Mutating a nanobody against a Natrialbaceae response regulator

The target is a receiver box response regulator from Natrialbaceae, possibly a single domain of it: MQVLVAEDDEHINEMLVYRLETAGYDVISFQNGDECWEYLKDTDEPPDALLLDVMMPGMDGFDVLRRLREYDFDPEPAVIIVSGRGLEQDVLTGFDLGVDDYVTKPFSPSEVVARLRRILQ

The starting binder is this nanobody, numbered sequentially along the chain: EVQLLESGGGEVQPGGSLRLSCAASGFTFSSYWMSWYRQAPGKQREWVSVITVFGTQYYAESVKGRFTISRDNAKNTLYLQMSSLRAEDTAVYYCAKHEYEKGKAIIYWGQGTLVTVKP

Predicted complex (target, then binder):
């Protein structure tokens, strides 16, 4: 199974990649929303899930997610939003775009991986 | 058929507490995000709180620290524990089931239960 990580913070990005690879996932990562979207629209095999930060340079995480849902992948990838804030507008936006979970920083990487595994079963 | 039935509303003094319940049927309760909304007289319906399938809870700023959302998946019941109630909390409270299917977000609403905080 392949997981895409889009997170502009280098340390958080590397930590998530490490934990997901240790859990047995194939991981592709980006620190930039524009590069993330370019990959998604060009790929023949979309990832099974995305861990997607909201605040990123270029397209933000919600911009990527909107495009992902409009692109009509089949099957649609699962999405977990990871955010530095729990603002009600952002939580509602994530819900409206069909995210599987919304997680605020700081978070437990082990818990995020466990939730991802349950979503993908 | 999705059915959501709220109960537990009533009159309460300022600073008081109430516990709202929402009995759910017609779907696999544990598989969906569930939320509370409220609508004060003459106002638009506003979000109060949501609980995810993993039990993670989020709150509107106006109720944070005073309200607690919870779920009992064995009883197919959603709860809202309200404390330190204020006059501005007077509203009809709605249970809501959130669903996403093929690019479309859908919300199913209950009938509502009235909470009145006396001046």
């Amino acid at each position: 199974m392949q997981v895409l990580v889009a997170e502009d913070d280098e340390h958080i990005n590397e930590m998530l990649v490490y934990r997901l690879e240790t859990a047995g996932y194939d991981v592709i990562s980006f620190q930039n929303g524009d590069e993330c979207w370019e990959y998604l629209k060009d790929t023949d095999e979309p990832p099974d899930a995305l861990l997607l930060d909201v605040m990123m340079p270029g397209m933000d995480g919600f911009d990527v997610l909107r495009r992902l849902r409009e692109y009509d992948f089949d099957p649609e990838p699962a999405v977990i939003i990871v955010s530095g804030r729990g603002l009600e507008q952002d939580v509602l936006t994530g819900f409206d775009l069909g995210v599987d979970d919304y997680v605020t920083k700081p978070f437990s990487p082990s818990e995020v991986v466990a939730r991802l595994r349950r979503i993908l079963q | 058929e999705v059915q959501l039935l709220e109960s537990g509303g009533g009159e309460v003094q300022p600073g008081g507490s109430l516990r709202l319940s929402c009995a759910a049927s017609g779907f696999t309760f544990s598989s969906y995000w569930m939320s509370w909304y409220r609508q004060a007289p003459g106002k638009q319906r506003e979000w109060v709180s949501v609980i995810t399938v993993f039990g993670t809870q989020y709150y509107a700023e106006s109720v944070k620290g005073r309200f607690t959302i919870s779920r009992d998946n064995a009883k197919n019941t959603l709860y809202l524990q309200m404390s330190s109630l204020r006059a501005e909390d007077t509203a009809v409270y709605y249970c809501a089931k959130h669903e996403y299917e093929k690019g479309k977000a859908i919300i199913y609403w209950g009938q509502g239960t009235l909470v009145t905080v006396k001046p």

All structures and binding effects here are computed rather than measured, and they may be mistaken.

Trial 1. Problem: The binder's Thr56 in CDR2 hydrogen-bonds to target Arg115, while Glu99 and Gly103 in CDR3 graze target Phe95 and Glu76, respectively. After T56Q, E99R and G103D, how well does it bind? Solution: Probably far less well, so the starting design remains the parent, the base for further mutations. No reliable pose emerges, and the longer side chain at 56 cannot be judged apart from the charge changes.

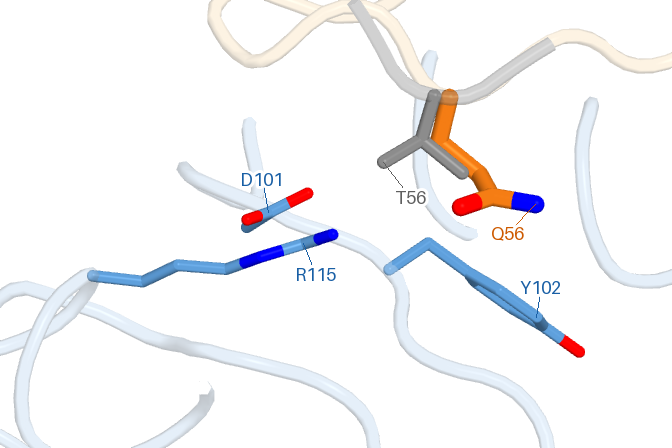
T56Q near target Asp101, Tyr102 and Arg115, with the old side chain gray, the new one orange and target residues blue. Dashes in these pictures mark polar contacts in a single prediction; a bond that most other predictions lack is treated as absent in the text.

Trial 2. Problem: Binder Tyr58 in CDR2 lies against target Val91, Tyr102 and Thr104 and hydrogen-bonds to the Tyr102 backbone. If Y58F is the only change, does binding stay the same? Solution: No, it is predicted to increase, and Y58F is carried forward. Phe58 loses the hydrogen bond but keeps the packing and adds target Gly86, while binder Trp33 bonds to the backbone of target Asp100. This partly nonpolar patch seems to suit a ring without a hydroxyl.

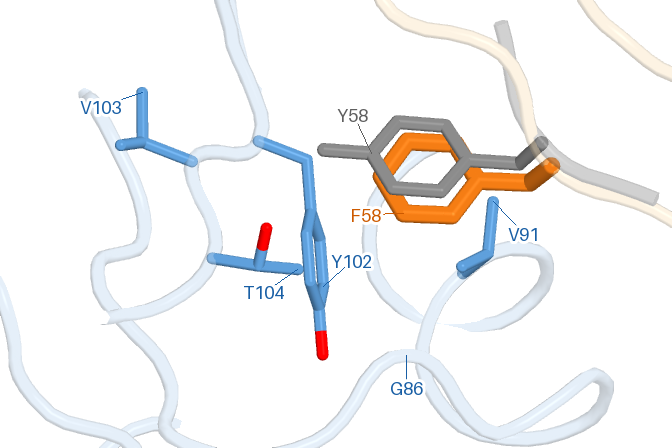
Y58F beside target Gly86, Val91, Tyr102 and Thr104.

Trial 3. Problem: Binder His98 in CDR3 rests on target Phe95. True or false: H98M costs some binding. Solution: False; predicted binding improves, and H98M joins the parent. Met98 still meets Phe95. Binder Trp33 trades target Val99, Asp100 and Asp101 for Tyr102, and binder Trp47 and Val50 gain target Val91. A flexible, nonpolar side chain may fit the phenyl ring better than polar histidine does.

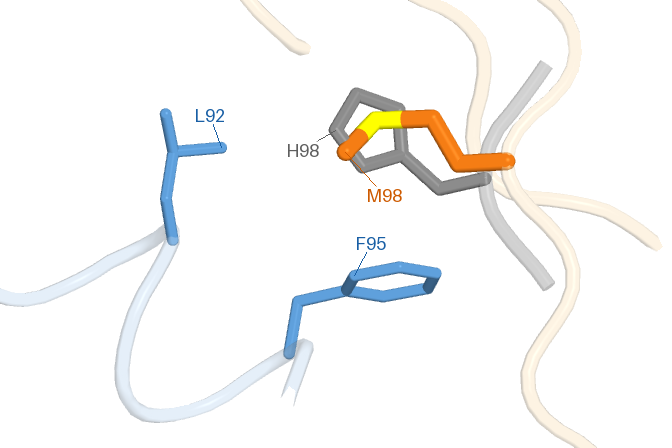
H98M beside target Leu92 and Phe95.

Trial 4. Problem: Binder Phe54 in CDR2 nestles among target Asp101, Arg115, Arg118 and Ile119. What is the expected effect of F54R? Solution: It is expected to diminish binding greatly, and the parent stays. The variant cannot be placed with confidence. A positive charge beside the target's arginines is plausibly repelled, and the ring's packing is sacrificed too.

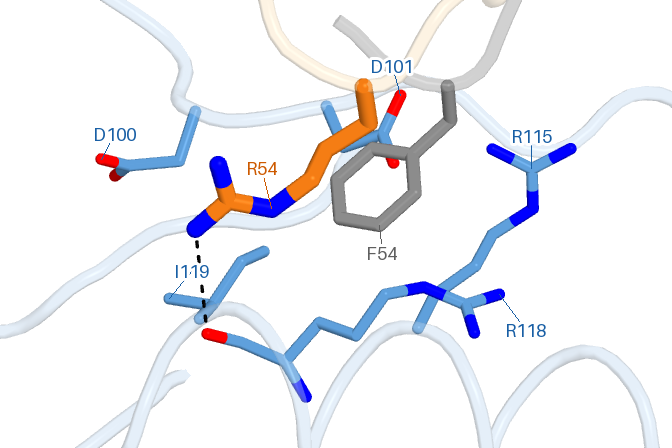
F54R among target Asp101, Arg115, Arg118 and Ile119.

Trial 5. Problem: In the parent, Thr56 hydrogen-bonds to target Arg115 and the Tyr102 backbone, and Met98 touches target Phe95. Lys102 in CDR3 forms salt bridges with target Asp72 and Asp74, bonds to the Phe73 backbone and touches Glu76. How does the binder fare after T56S, M98F and K102G? Solution: It probably binds much less well, so the set is dropped. No dependable pose is found. Lost salt bridges or crowding at 98 could contribute, but neither is isolated.

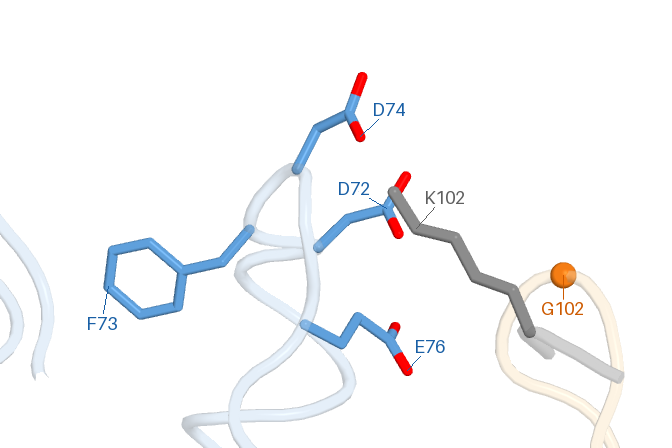
K102G near target Asp72, Phe73, Asp74 and Glu76.

Trial 6. Problem: Binder Phe54 and Thr56 both contact target Arg115, and binder Lys102 pairs with target Asp72 and Asp74. With F54G, T56S and K102G, does binding remain the same? Solution: No, predicted binding falls sharply, and the parent stands. The Gly54 backbone bonds to target Asp101 and Arg118, and Ser56 adds a bond to Asp101, but Gly102 has no lasting contact. The new hydrogen bonds apparently cannot make up for the missing ring and lysine together.

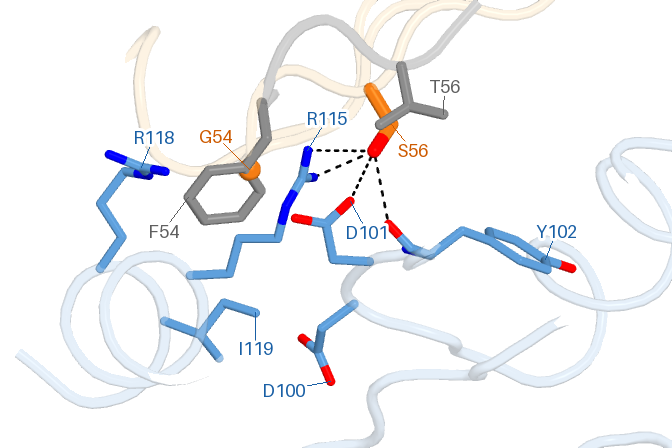
F54G and T56S near target Asp101, Tyr102, Arg115 and Arg118.

Trial 7. Problem: Binder Thr56 bonds to target Tyr102 and Arg115, Phe58 touches target Leu87, Glu88, Val91 and Tyr102, and Met98 meets target Phe95. True or false: T56S, F58Y and M98H together cost binding. Solution: True; the modelled loss is large, and none is kept. Ser56 bonds only to Arg115, Tyr58 regains its backbone bond, and His98 stays on Phe95. Undoing two earlier gains is the likely cause, though serine's share is unknown.

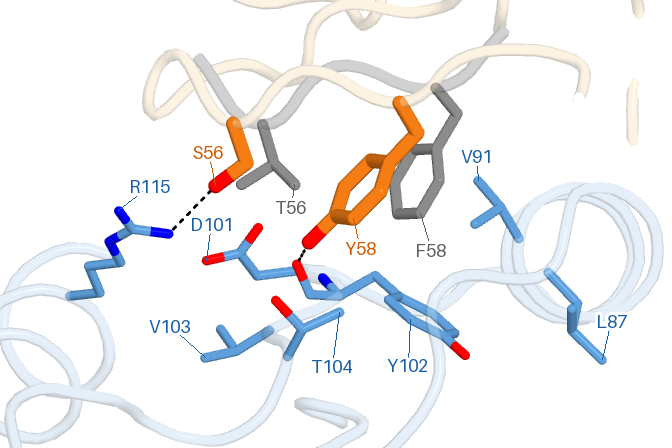
F58Y and T56S near target Val91, Tyr102, Thr104 and Arg115.

Trial 8. Problem: Binder Thr52 in CDR2 just brushes target Asp101. In CDR3, Met98 touches target Phe95, and Ala105 touches target Phe95 and Asp96. How well does the binder bind after T52Y, M98V and A105W? Solution: Probably far less well, leaving the parent unchanged. Its placement is uncertain. Large rings replacing small side chains may crowd the interface, or valine may be too short.

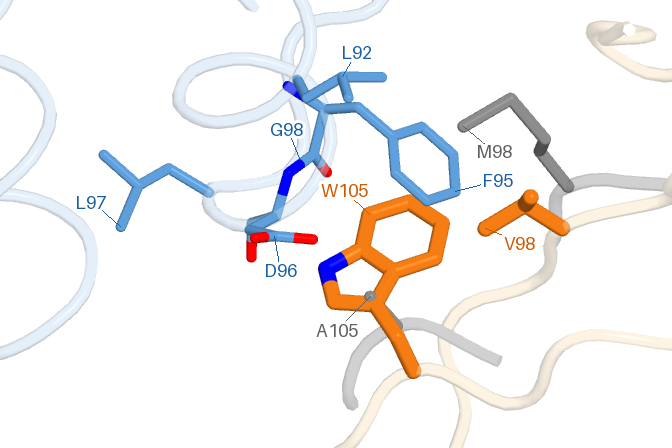
A105W and M98V laid onto the parent's pose, near target Leu92, Phe95 and Asp96.

Trial 9. Problem: Binder Phe54 sits against target Asp101, Arg115, Arg118 and Ile119. What should we expect from F54Y, which adds a hydroxyl? Solution: Binding is expected to diminish, so Phe54 stays. Tyr54 no longer touches Arg115, and binder Tyr100 loses target Phe95, although binder Thr56 gains a bond to target Asp101. The hydroxyl may nudge the ring out of its preferred seat.

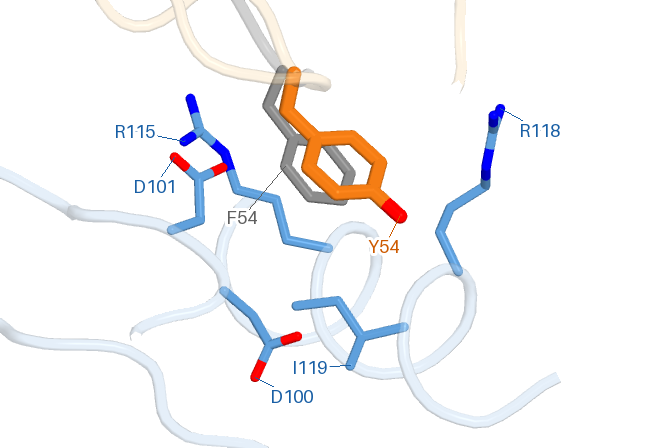
F54Y among target Asp101, Arg115, Arg118 and Ile119.

Trial 10. Problem: Binder Ala105 touches target Phe95 and Asp96. If A105R is the sole difference from the parent, is binding unchanged? Solution: No, it is predicted to drop steeply, and the parent is retained. Arg105 forms a salt bridge with Asp96, while binder Trp47 and Val50 lose target Val91 and binder Trp33 moves from target Tyr102 to Val99. These contacts do not readily explain so large a loss.

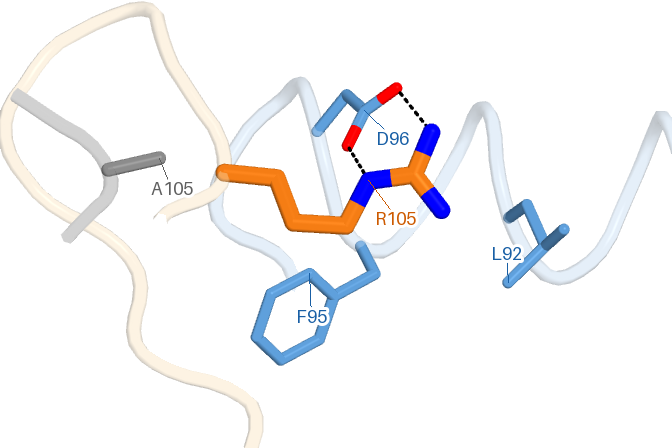
A105R beside target Leu92, Phe95 and Asp96.

Trial 11. Problem: Binder Trp33 in CDR1 leans on target Phe95 and Tyr102. True or false: W33M weakens binding. Solution: True; much of the predicted binding is lost, and Trp33 stays. No trustworthy pose results. Methionine is also nonpolar, but probably cannot fill the space covered by the broad, rigid indole.

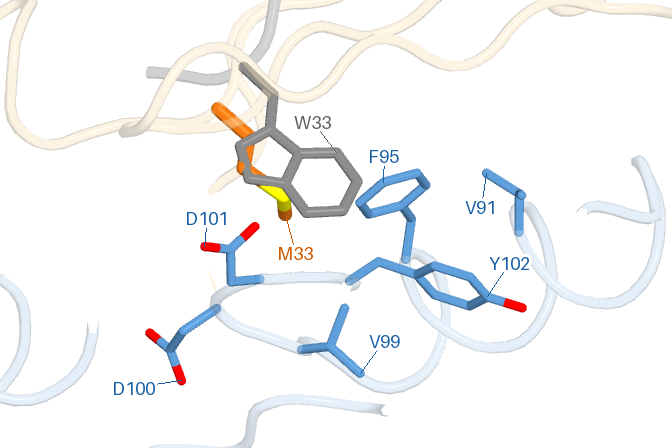
W33M near target Val91, Phe95, Val99 and Tyr102.

Trial 12. Problem: Binder Tyr100 in CDR3 hydrogen-bonds to target Glu76 and lies along target Phe95 through Gly98. After Y100L, how well does the binder bind? Solution: Probably much less well, so the parent holds. Leu100 keeps Phe95, Asp96 and Gly98 but loses Glu76 and Leu97, and binder Lys102 loses its salt bridge to target Asp72. In this parent, tyrosine's reach may help steady the loop.

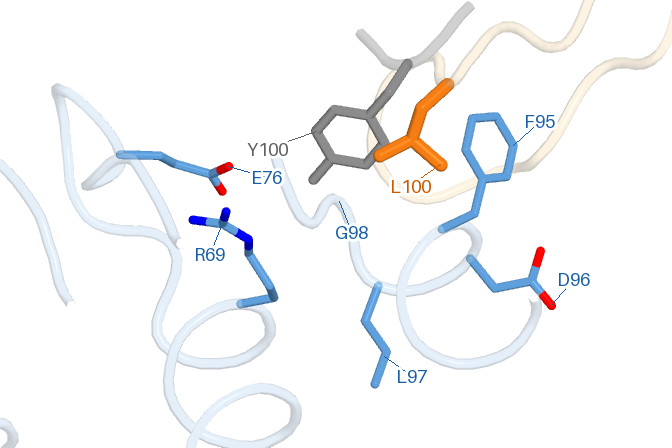
Y100L near target Glu76, Phe95, Asp96, Leu97 and Gly98.

Trial 13. Problem: Binder Phe54 contacts target Arg115 and Arg118 as well as Asp101 and Ile119. What is the expected effect of F54D? Solution: Binding is expected to fall greatly, and the mutation is discarded. The pose is unresolved. Aspartate could in principle pair with the arginines, but it lacks the ring's surface and may repel Asp101.

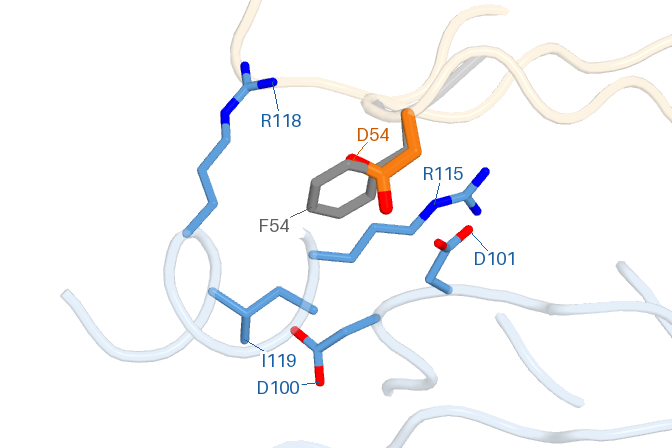
F54D laid onto the parent's pose, among target Asp101, Arg115, Arg118 and Ile119.

Trial 14. Problem: Binder Gly103 makes only glancing contact with target Glu76. With G103L alone, does binding remain the same? Solution: Yes, it is predicted to be about the same, and the parent is kept. Leu103 reaches target Arg69 and binder Trp33 gains target Val91 and Val99, but binder Trp33 and Thr56 lose their links to target Tyr102. Gains and losses may cancel.

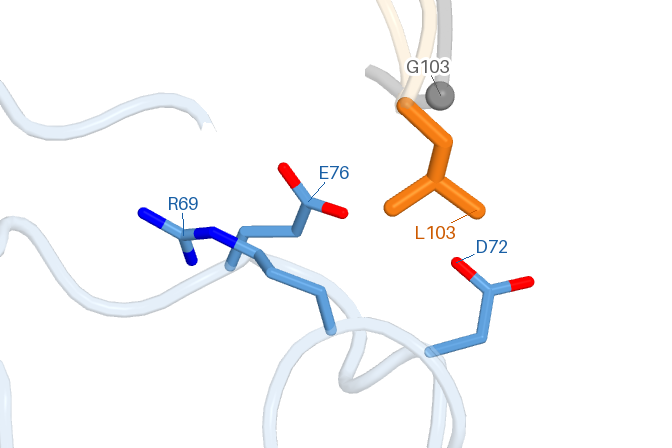
G103L near target Arg69, Asp72 and Glu76.

Trial 15. Problem: Binder Thr56 bonds to target Tyr102 and Arg115, Tyr100 spans target Glu76 and Phe95 through Gly98, and Ala105 touches target Phe95 and Asp96. True or false: combining T56S, Y100L and A105R costs binding. Solution: False; predicted binding rises, and all three enter the parent. Ser56 adds a bond to target Asp101, Leu100 rests on target Phe95 and Asp96, and Arg105 touches target Leu92 and Phe95 while forming a salt bridge with Asp96. Y100L and A105R each do badly alone, so the mutations appear interdependent. Leucine may leave room for arginine, but serine's contribution is not isolated.

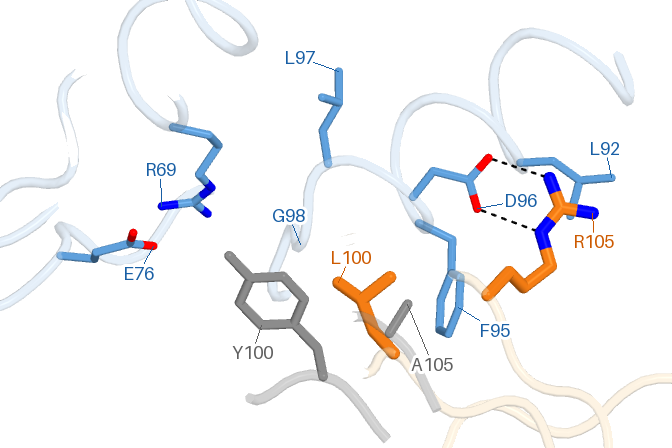
Y100L and A105R near target Leu92, Phe95 and Asp96.

Trial 16. Problem: Binder Trp33 now covers target Val91, Phe95 and Val99, while binder Leu100 and Arg105 both engage target Phe95 and Asp96. How well does it bind after W33F, L100N and R105N? Solution: Probably far less well, so the parent stays. The pose shifts: Phe33 meets target Phe95, Asp100 and Asp101, and Asn100 and Asn105 bond to the backbones of target Gly98 and Phe95, respectively. Reduced nonpolar surface and the lost salt bridge may both matter.

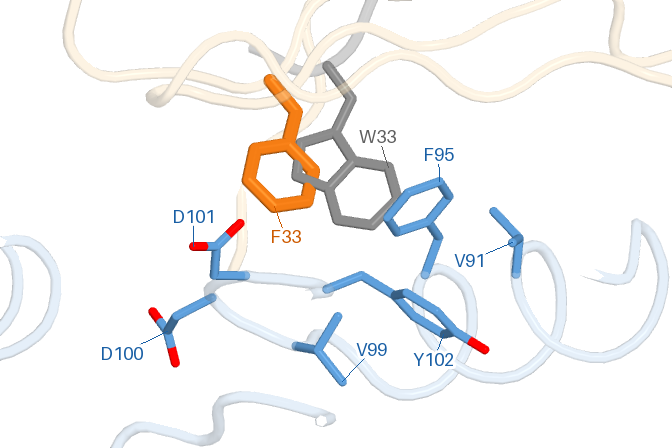
W33F near target Val91, Phe95, Val99, Asp100 and Asp101.

The best design carries T56S, Y58F, H98M, Y100L and A105R, has a confidently modelled interface, and is predicted to bind far better than the start: EVQLLESGGGEVQPGGSLRLSCAASGFTFSSYWMSWYRQAPGKQREWVSVITVFGSQFYAESVKGRFTISRDNAKNTLYLQMSSLRAEDTAVYYCAKMELEKGKRIIYWGQGTLVTVKP

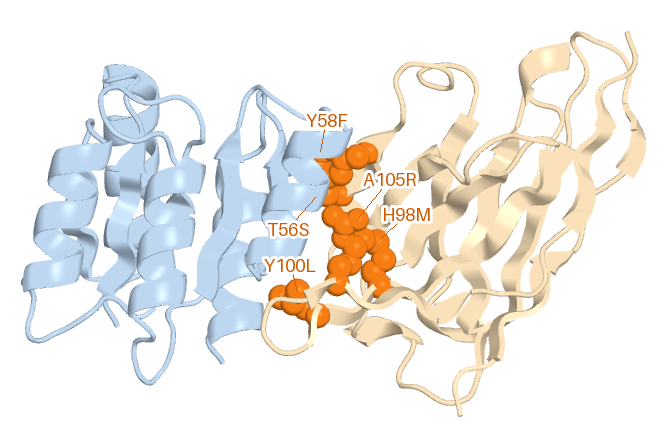
The final complex, with the target pale blue, the binder pale orange and side chains that differ from the start as orange spheres.

The predictions favor a binder that covers the target's helical Val91 and Phe95 with nonpolar surface. That means a broad tryptophan at binder position 33, methionine over histidine at 98, and phenylalanine over tyrosine at 58, where the ring also meets the target strand at Tyr102 and Thr104. At binder position 54, facing target Arg115, Arg118 and Ile119, they favor phenylalanine over tyrosine and strongly over either charge.

Around this core, the favored binder has a small hydrogen-bonding Ser56 by target Asp101 and Arg115, a nonpolar Leu100 on target Phe95, and Arg105 paired with target Asp96, taken as a set. The predictions argue against introducing Leu100 or Arg105 alone, shrinking the binder's Trp33, or giving up close packing for an extra hydrogen bond or salt bridge.